A nanobody against a Eubacteriales nuclease-like protein

The starting design is a 120-residue nanobody (VHH): DVQLVESGGGLVQAGGSLGLSCAASGTIREILFMGWYRQAPGKQREMVATSFFDGFEIYADSAKGRFTISRDNAKNTVYLQMNSLKPEDTAVYYCNYYTDESPNGTARYWGQGTQVTVSS

Its target is the Phage-Barnase-EndoU-ColicinE5/D-RelE like nuclease 3 domain-containing protein from Eubacteriales, possibly a single domain of it: MNSHDNLFPVGIYNSLFNKILSITLPCGKIYQSGGLHKHISNRHPDCLKYLNSIPDIIDSPDYIGINPHEAKSIELVKKYDSNILVGIKLDLSKNYLYVASLYEISDAKVNRRLHGGRLKPFKKC

In silico complex, binder last:
């Protein structure tokens, strides 16, 4: 079964992300697919419990950034017991934003990325 | 406009079972996922179980093997069957719906909570 047809919205891209990161992603709905559920089950099973937190991470991340190796993307990080990273990409052919990844990153990695400028603090007004 | 009403909470002996239900009143748009959270005194609210519209389910580690989420889509109702209850399960349990409110975005709704108390 092809999971890309099973899209559902999980948030709204905040125009402030573009301003803070000096990028130009479309400011609209961000989608998730059932394929992500399977992907996380296979790759990051300890993060399954955060699947229903994706809307909260999009709405009020603690840090935002750009993966320097991935064009047309954004990284959103929120601190729970662990730091949880949501990767969002633009589908160029269908022109919509989607959640591409969900995984844990360490405090040390967050601190290094803040120091190096890859991540920036974010506060929802 | 939309209200979530939990029922089924109460006092139960350790090792016992309890079933929770949560139904929506009012007009509900498209429900993307339904779930249960809990909050014990002095602790943060934590996810217990979530059922996504495509049937995928997730559970907190503390709930796996003991709790079962289910849903009745025709009634917009979510259930939580809790078995082998422990004193550590004592908390206020909240249901939560996440809905597609297109074109107006998405929304998250919370119930008022129902107390579950597990005595040793």
């Amino acid at each position: 079964m092809n999971s890309h047809d099973n899209l559902f919205p999980v948030g709204i891209y905040n125009s402030l992300f573009n301003k803070i990161l000096s990028i130009t992603l479309p400011c609209g709905k961000i989608y998730q697919s059932g394929g992500l559920h399977k992907h996380i089950s296979n790759r990051h099973p300890d993060c399954l419990k955060y699947l229903n937190s994706i809307p909260d991470i999009i709405d009020s991340p603690d840090y935002i950034g750009i993966n320097p190796h991935e064009a047309k993307s954004i990284e959103l990080v929120k601190k729970y017991d662990s730091n949880i990273l949501v990767g969002i990409k633009l589908d160029l052919s269908k022109n919509y934003l989607y959640v591409a990844s969900l995984y844990e990153i360490s405090d040390a990695k967050v601190n290094r990325r803040l120091h190096g400028g890859r991540l920036k603090p974010f506060k929802k007004c | 406009d939309v209200q979530l009403v939990e029922s089924g909470g109460g006092l139960v002996q350790a090792g016992g079972s309890l079933g929770l239900s949560c139904a929506a009143s009012g007009t509900i748009r498209e429900i993307l996922f339904m779930g249960w959270y809990r909050q014990a005194p002095g602790k943060q609210r934590e996810m217990v179980a979530t059922s996504f519209f495509d049937g995928f389910e997730i559970y907190a580690d503390s709930a796996k093997g003991r709790f079962t989420i289910s849903r009745d889509n025709a009634k917009n109702t979510v259930y939580l069957q809790m078995n082998s209850l422990k004193p550590e399960d004592t908390a206020v349990y909240y249901c939560n719906y996440y809905t597609d409110e297109s074109p107006n975005g998405t929304a998250r709704y919370w119930g008022q909570g129902t107390q579950v108390t597990v005595s040793s």

Every structure and binding verdict here comes from computation rather than experiment. Numbering is sequential, not by antibody convention, and residues are the nanobody's unless assigned to the target.

The nanobody spans two neighbouring patches. Leu32, Phe53 and much of CDR3 lie on the target's strands at Phe8, Pro9, Val10 and Lys29. Phe33, Arg108, most of the CDR2 contacts and some framework face the target's helices at His37 and Leu48 to Asp56. There, Tyr37, Thr50 and Arg108 all hydrogen-bond to target Asn52.

1. Ile58→Asp/Ser102→Tyr/Arg108→Leu. Ile58 lies against target Leu48, Lys49, Leu51 and Asn52, Ser102 hydrogen-bonds to target Lys29, and Arg108 forms a salt bridge with target Asp56. The prediction is a large setback. No reliable pose emerges, but placing a charge against leucines while deleting a salt bridge is plausibly costly.

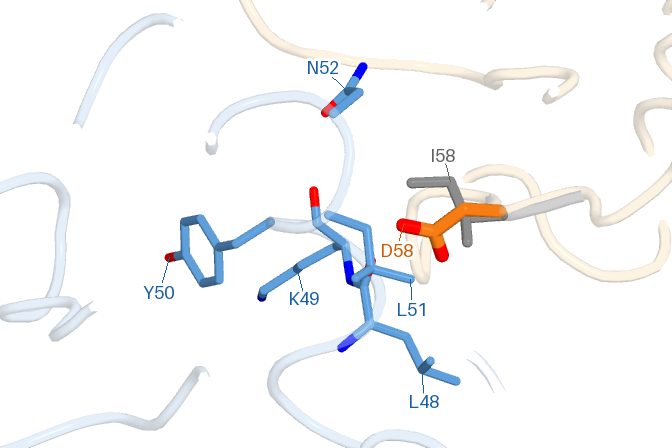
Ile58→Asp overlaid on the earlier pose near target Leu48 to Asn52, with the old side chain gray, the new one orange and target residues blue. In every panel, a dashed line is a polar contact in that particular model; the text goes by what most predictions agree on, which may be fewer bonds.

2. Phe33→Val/Ile58→Phe/Tyr98→Phe/Asp100→Asn. Phe33 touches target Asn52 and Pro55, Ile58 the same helical stretch, Tyr98 target Val10 and Pro55, and Asp100 target Pro9. This candidate is expected to bind far worse. It cannot be placed with confidence, so no single change can be blamed.

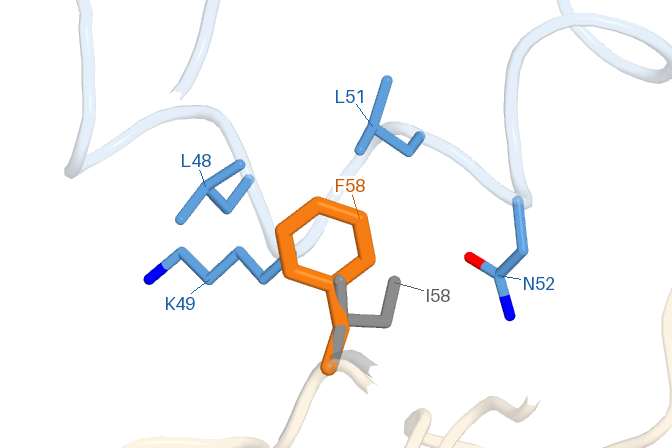
Ile58→Phe overlaid on the earlier pose, with target Leu48, Lys49, Leu51 and Asn52.

3. Phe33→Gln/Tyr98→Met/Ser102→Trp/Arg108→Gln. These replace both rings on target Pro55 and the polar partners of target Lys29 and Asp56. Against the start, predicted binding drops sharply. There is no dependable pose, perhaps because both patches are disturbed at once.

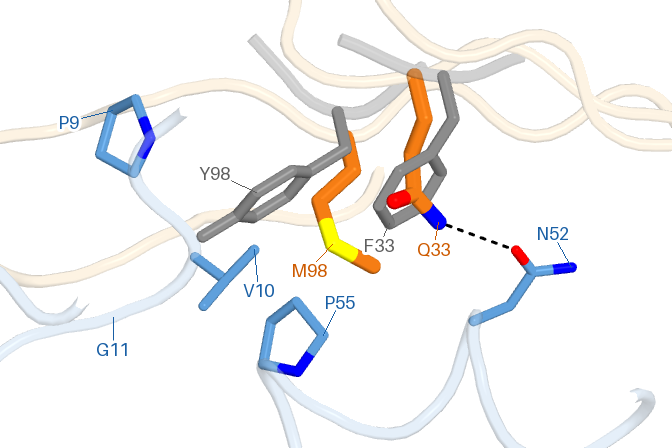
Tyr98→Met and Phe33→Gln, with target Val10, Asn52 and Pro55.

4. Tyr98→Phe. This removes just the hydroxyl from a residue that hydrogen-bonds to the backbone of target Val10. The computed result is an improvement, making this the current lead. The ring stays on target Val10 and Pro55, Phe33 reaches target Phe8, and Arg108 adds a hydrogen bond to target Asn52. The hydroxyl may not have repaid the cost of shedding water.

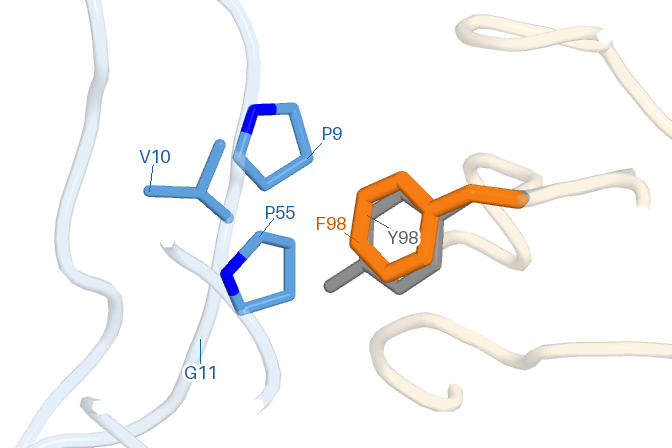
Tyr98→Phe, with target Pro9, Val10, Gly11 and Pro55.

5. Phe33→Ile/Phe53→Val/Phe56→Tyr. Phe33 touches target Phe8, Asn52 and Pro55, Phe53 target Phe8, and Phe56 target His37, Leu48 and Leu51. The nanobody is predicted to bind better, and all three changes carry forward. The new residues keep only target Pro55, Phe8 and His37, respectively. Asp100 gains a salt bridge to target Lys29, and Asn96 replaces Tyr37 in hydrogen-bonding to target Asn52. Less bulk may let the surfaces settle together.

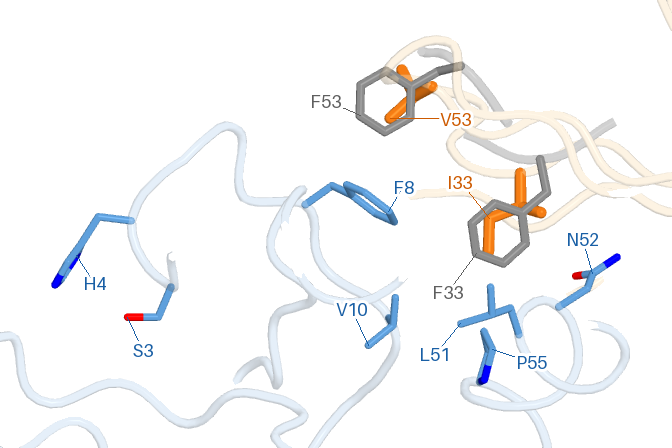
Phe33→Ile and Phe53→Val, with target Phe8, Asn52 and Pro55.

6. Ile33→Arg/Phe52→Trp/Tyr56→Pro/Arg108→Tyr. Ile33 sits on target Pro55, Phe52 on target Phe8 and Leu51, and Tyr56 on target His37, while Arg108 holds target Asn52 and Asp56. Relative to the current lead, modelled binding is greatly diminished. Without a trustworthy pose, the charge at a nonpolar contact and the missing salt bridge are only suspects.

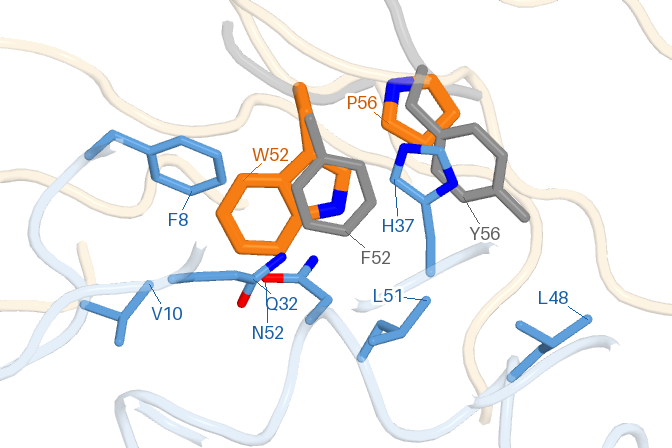
Phe52→Trp and Tyr56→Pro overlaid on the earlier pose, with target Phe8, His37 and Leu51.

7. Tyr56→Phe/Phe98→Tyr/Ser102→Gly/Thr106→Leu. Two changes restore the original rings facing target His37 and Val10. Ser102 bonds to target Lys29, and Thr106 grazes target Gly11 and Ile12. The calculation shows a setback. Phe56 regains target Leu48 and Leu51, and Leu106 covers target Pro9, Gly11 and Ile12. However, the serine's bond disappears and Tyr98 returns without its own, which may outweigh the added packing.

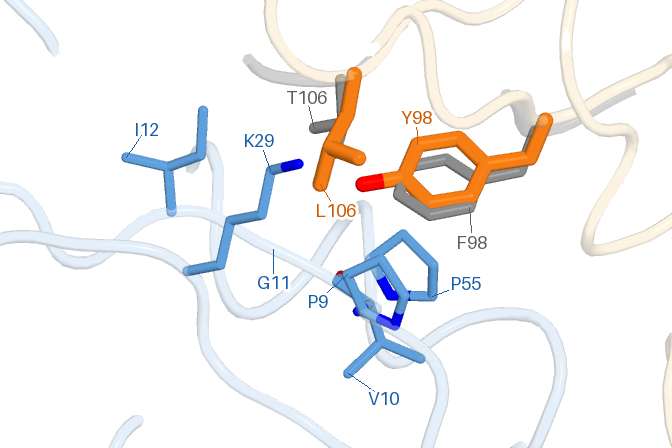
Phe98→Tyr and Thr106→Leu, with target Pro9 to Ile12 and Pro55.

8. Phe52→Trp/Tyr56→Phe/Ser102→Gly. Phe52 spans target Phe8 and Leu51, Tyr56 meets target His37, and Ser102 target Lys29. Together the changes make predicted binding much worse. Trp52 additionally reaches target Gln32, His37 and Asn52, but Tyr37, Asn96 and Arg108 each lose an interaction with that asparagine. The larger indole may disturb this polar network, despite hydrogen-bonding there itself.

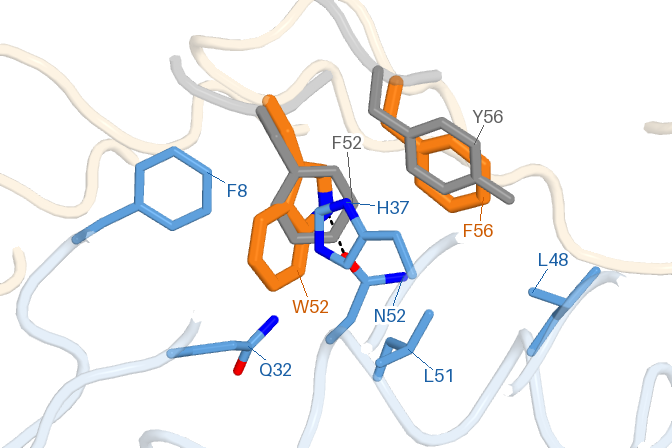
Phe52→Trp and Tyr56→Phe, with target Phe8, Gln32, His37 and Asn52.

9. Thr50→Ser/Phe52→Leu/Val53→Arg/Gly105→Asn. Thr50 bonds to target Asn52, Phe52 and Val53 share target Phe8, and Gly105 skims target Ile12. Compared with the current lead, computed binding weakens. Ser50 keeps the bond and Arg53 the contact, but Leu52 and Leu32 both leave target Phe8. Poorer coverage of that ring may contribute.

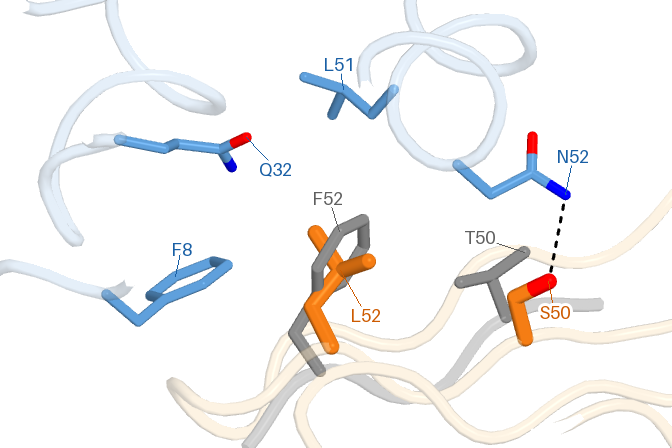
Phe52→Leu and Thr50→Ser, with target Phe8, Leu51 and Asn52.

10. Phe98→Tyr/Thr99→Val/Glu101→Leu/Gly105→Thr. Only Phe98, on target Val10 and Pro55, makes substantial contact beforehand. The prediction is essentially neutral, and the current lead stays. Tyr98 hydrogen-bonds to the backbone of target Val10 and Gly11, while the other three remain largely off the target. A well-satisfied hydroxyl may roughly pay for its burial.

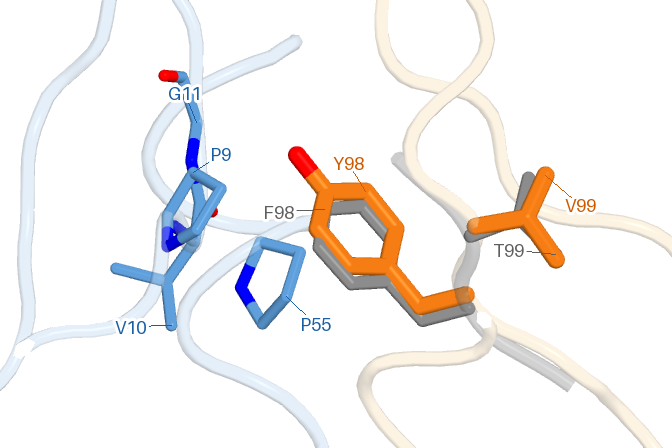
Phe98→Tyr and Thr99→Val, with target Val10, Gly11 and Pro55.

11. Phe52→Tyr/Tyr56→His/Phe98→Met/Thr106→Pro. The three old rings cover target Phe8, Leu51, His37, Val10 and Pro55, while Thr106 brushes the target strand. This nanobody is modelled as binding far worse. Tyr52 and His56 retain their predecessors' partners, but Met98 loses target Val10. Pro106 picks up that valine, yet probably cannot substitute for the missing ring.

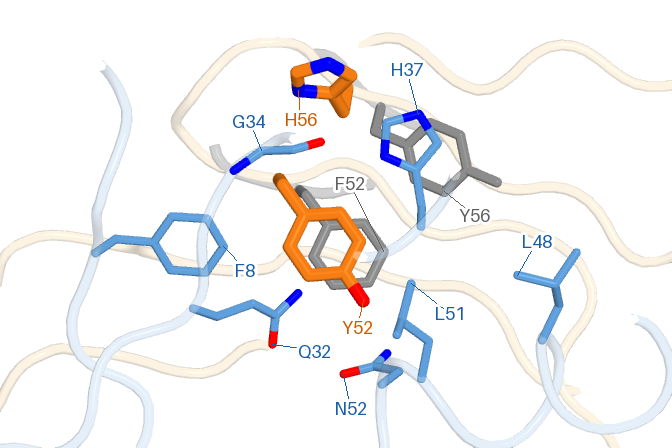
Phe52→Tyr and Tyr56→His, with target Phe8, Gly34, His37 and Leu51.

12. Phe52→Tyr. This adds a hydroxyl to the ring lying on target Phe8 and Leu51. Judged against the current lead, predicted binding declines. Tyr52 keeps both contacts and bonds to the backbone of target Leu51 and Asn52, while Val53 loses target Phe8. The new bonds apparently fail to cover the lost packing and the cost of burying a polar group.

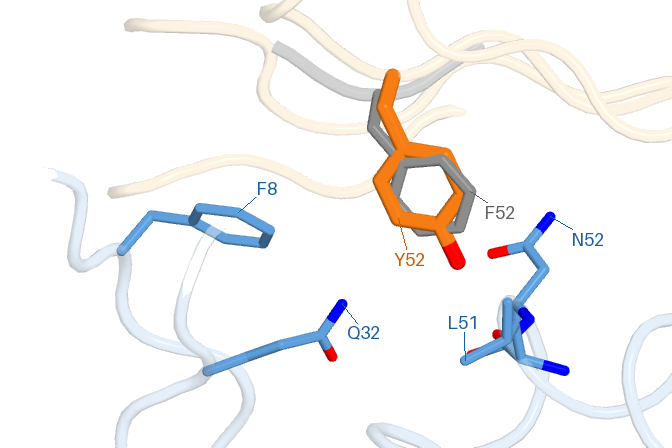
Phe52→Tyr, with target Phe8, Gln32, Leu51 and Asn52.

13. Val53→Met/Phe98→Val/Thr106→Val. Val53 touches target Phe8, Phe98 bridges target Val10 and Pro55, and Thr106 lies lightly on target Gly11 and Ile12. The computed outcome is a setback. Met53 keeps its contact, but Val98 reaches only target Pro55. Val106 moves onto target Val10 and Pro55, perhaps partly filling the space the ring leaves.

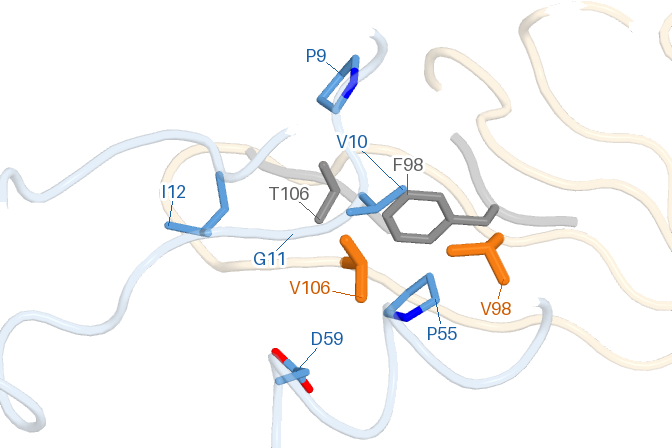
Phe98→Val and Thr106→Val, with target Val10, Gly11, Ile12 and Pro55.

14. Thr50→Ala. Thr50 both rests against target Asn52 and hydrogen-bonds to it. The change is expected to make the nanobody bind worse. Ala50 preserves the contact without the bond, and Tyr37 takes over from Asn96 in bonding to the same asparagine. The threonine hydroxyl therefore seems useful.

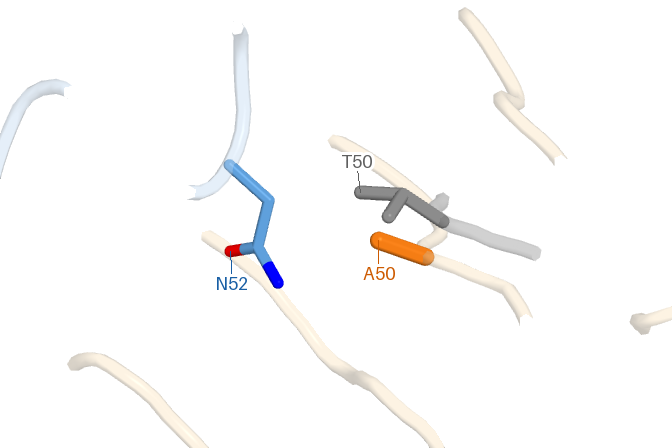
Thr50→Ala, with target Asn52.

15. Phe98→Ile. The ring across target Val10 and Pro55 becomes a branched aliphatic side chain. Against the current lead, modelled binding falls steeply. Ile98 holds only the proline, and hydrogen bonds from Asn96 and Ser102 vanish, although Thr106 reaches target Val10. The site appears to need a ring's reach and flat face as well as its hydrophobicity.

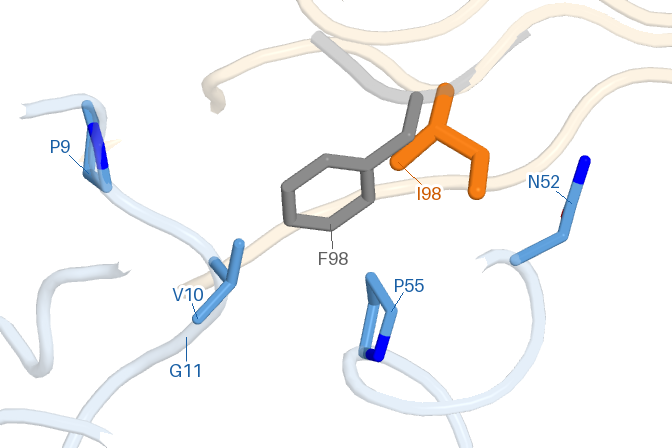
Phe98→Ile, with target Val10, Asn52 and Pro55.

16. Ile58→Val/Thr99→Val/Asp100→Glu/Thr106→Leu. Ile58 touches target Leu51, Thr99 has no lasting contact, Asp100 meets target Pro9 and Lys29, and Thr106 just reaches target Gly11 and Ile12. The prediction is an improvement, and this becomes the current lead. Val58 shifts to target Leu48, and Leu106 spreads over target Pro9, Gly11 and Ile12. Glu100 keeps the salt bridge to target Lys29, which now bonds to the Pro103 backbone instead of Ser102. Better strand coverage is a plausible reason, but Leu106 also appears in candidate 7, and no change is isolated.

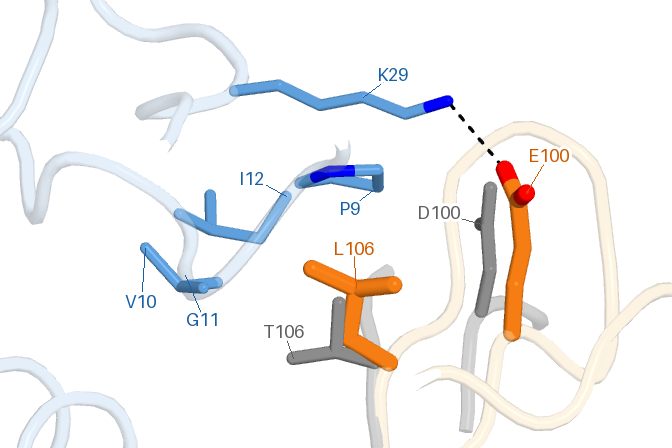
Thr106→Leu and Asp100→Glu, with target Pro9, Gly11, Ile12 and Lys29.

17. Gly35→Leu. Gly35 makes only glancing contact with target Asn52. The nanobody is predicted to bind less well. Leu35 now presses against that asparagine, as do Ile33 and Phe52, and Tyr37 gains a hydrogen bond to it while Arg108 loses one. The extra bulk likely crowds an already well-surrounded residue.

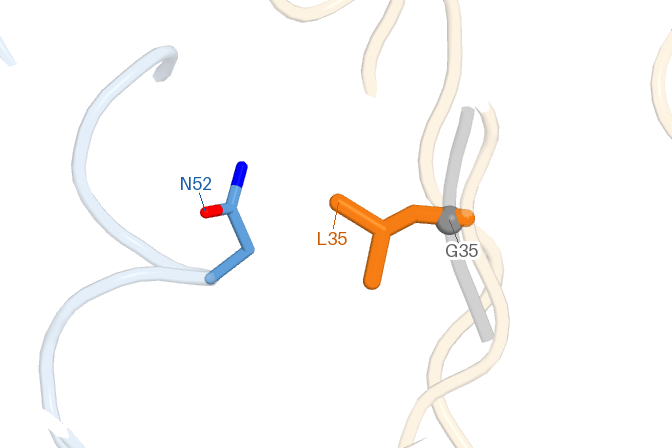
Gly35→Leu, with target Asn52.

18. Tyr56→Ser. Tyr56 leans on target His37. Next to the current lead, computed binding is about the same, and the change is not kept. Ser56 scarcely reaches the histidine, suggesting that this ring contact contributes little.

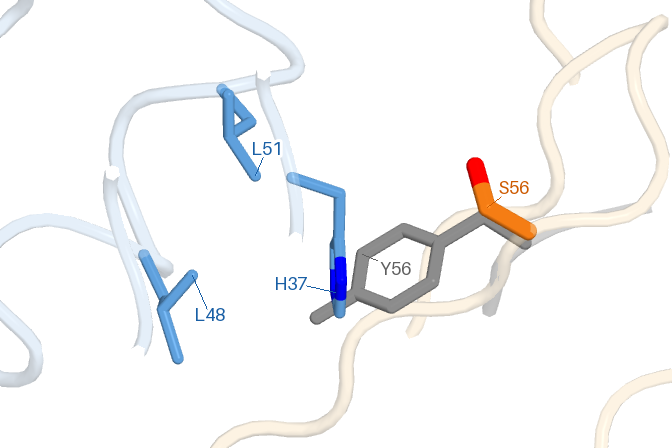
Tyr56→Ser, with target His37, Leu48 and Leu51.

The best design overall is candidate 16: DVQLVESGGGLVQAGGSLGLSCAASGTIREILIMGWYRQAPGKQREMVATSFVDGYEVYADSAKGRFTISRDNAKNTVYLQMNSLKPEDTAVYYCNYFVEESPNGLARYWGQGTQVTVSS

It carries Phe33→Ile/Phe53→Val/Phe56→Tyr/Ile58→Val/Tyr98→Phe/Thr99→Val/Asp100→Glu/Thr106→Leu. Its interface is modelled with confidence, and its predicted binding is far better than the start's.

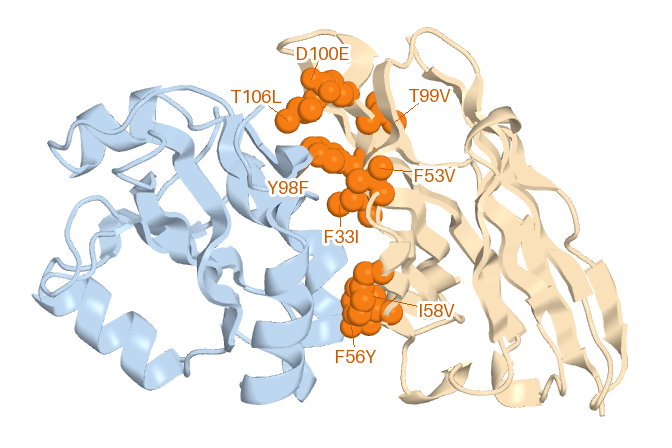
The final complex, with the target pale blue, the nanobody pale orange and side chains that differ from the start as orange spheres.

The predictions favor nonpolar packing around a few polar anchors. Single changes support phenylalanine at 98 across target Val10 and Pro55, phenylalanine at 52 on target Phe8 and Leu51, and a hydroxyl at 50 for target Asn52. Combined changes suggest, less firmly, aliphatic side chains at 33, 53 and 58, leucine at 106 along the target strand, and an acid at 100 for target Lys29. Arg108 engages target Asn52 and Asp56 in every lead, though it is never changed alone, while position 56 tolerates a small polar residue. The models disfavor losing the ring at 98, enlarging or hydroxylating the ring at 52, and adding bulk at 35, even when such changes create new contacts.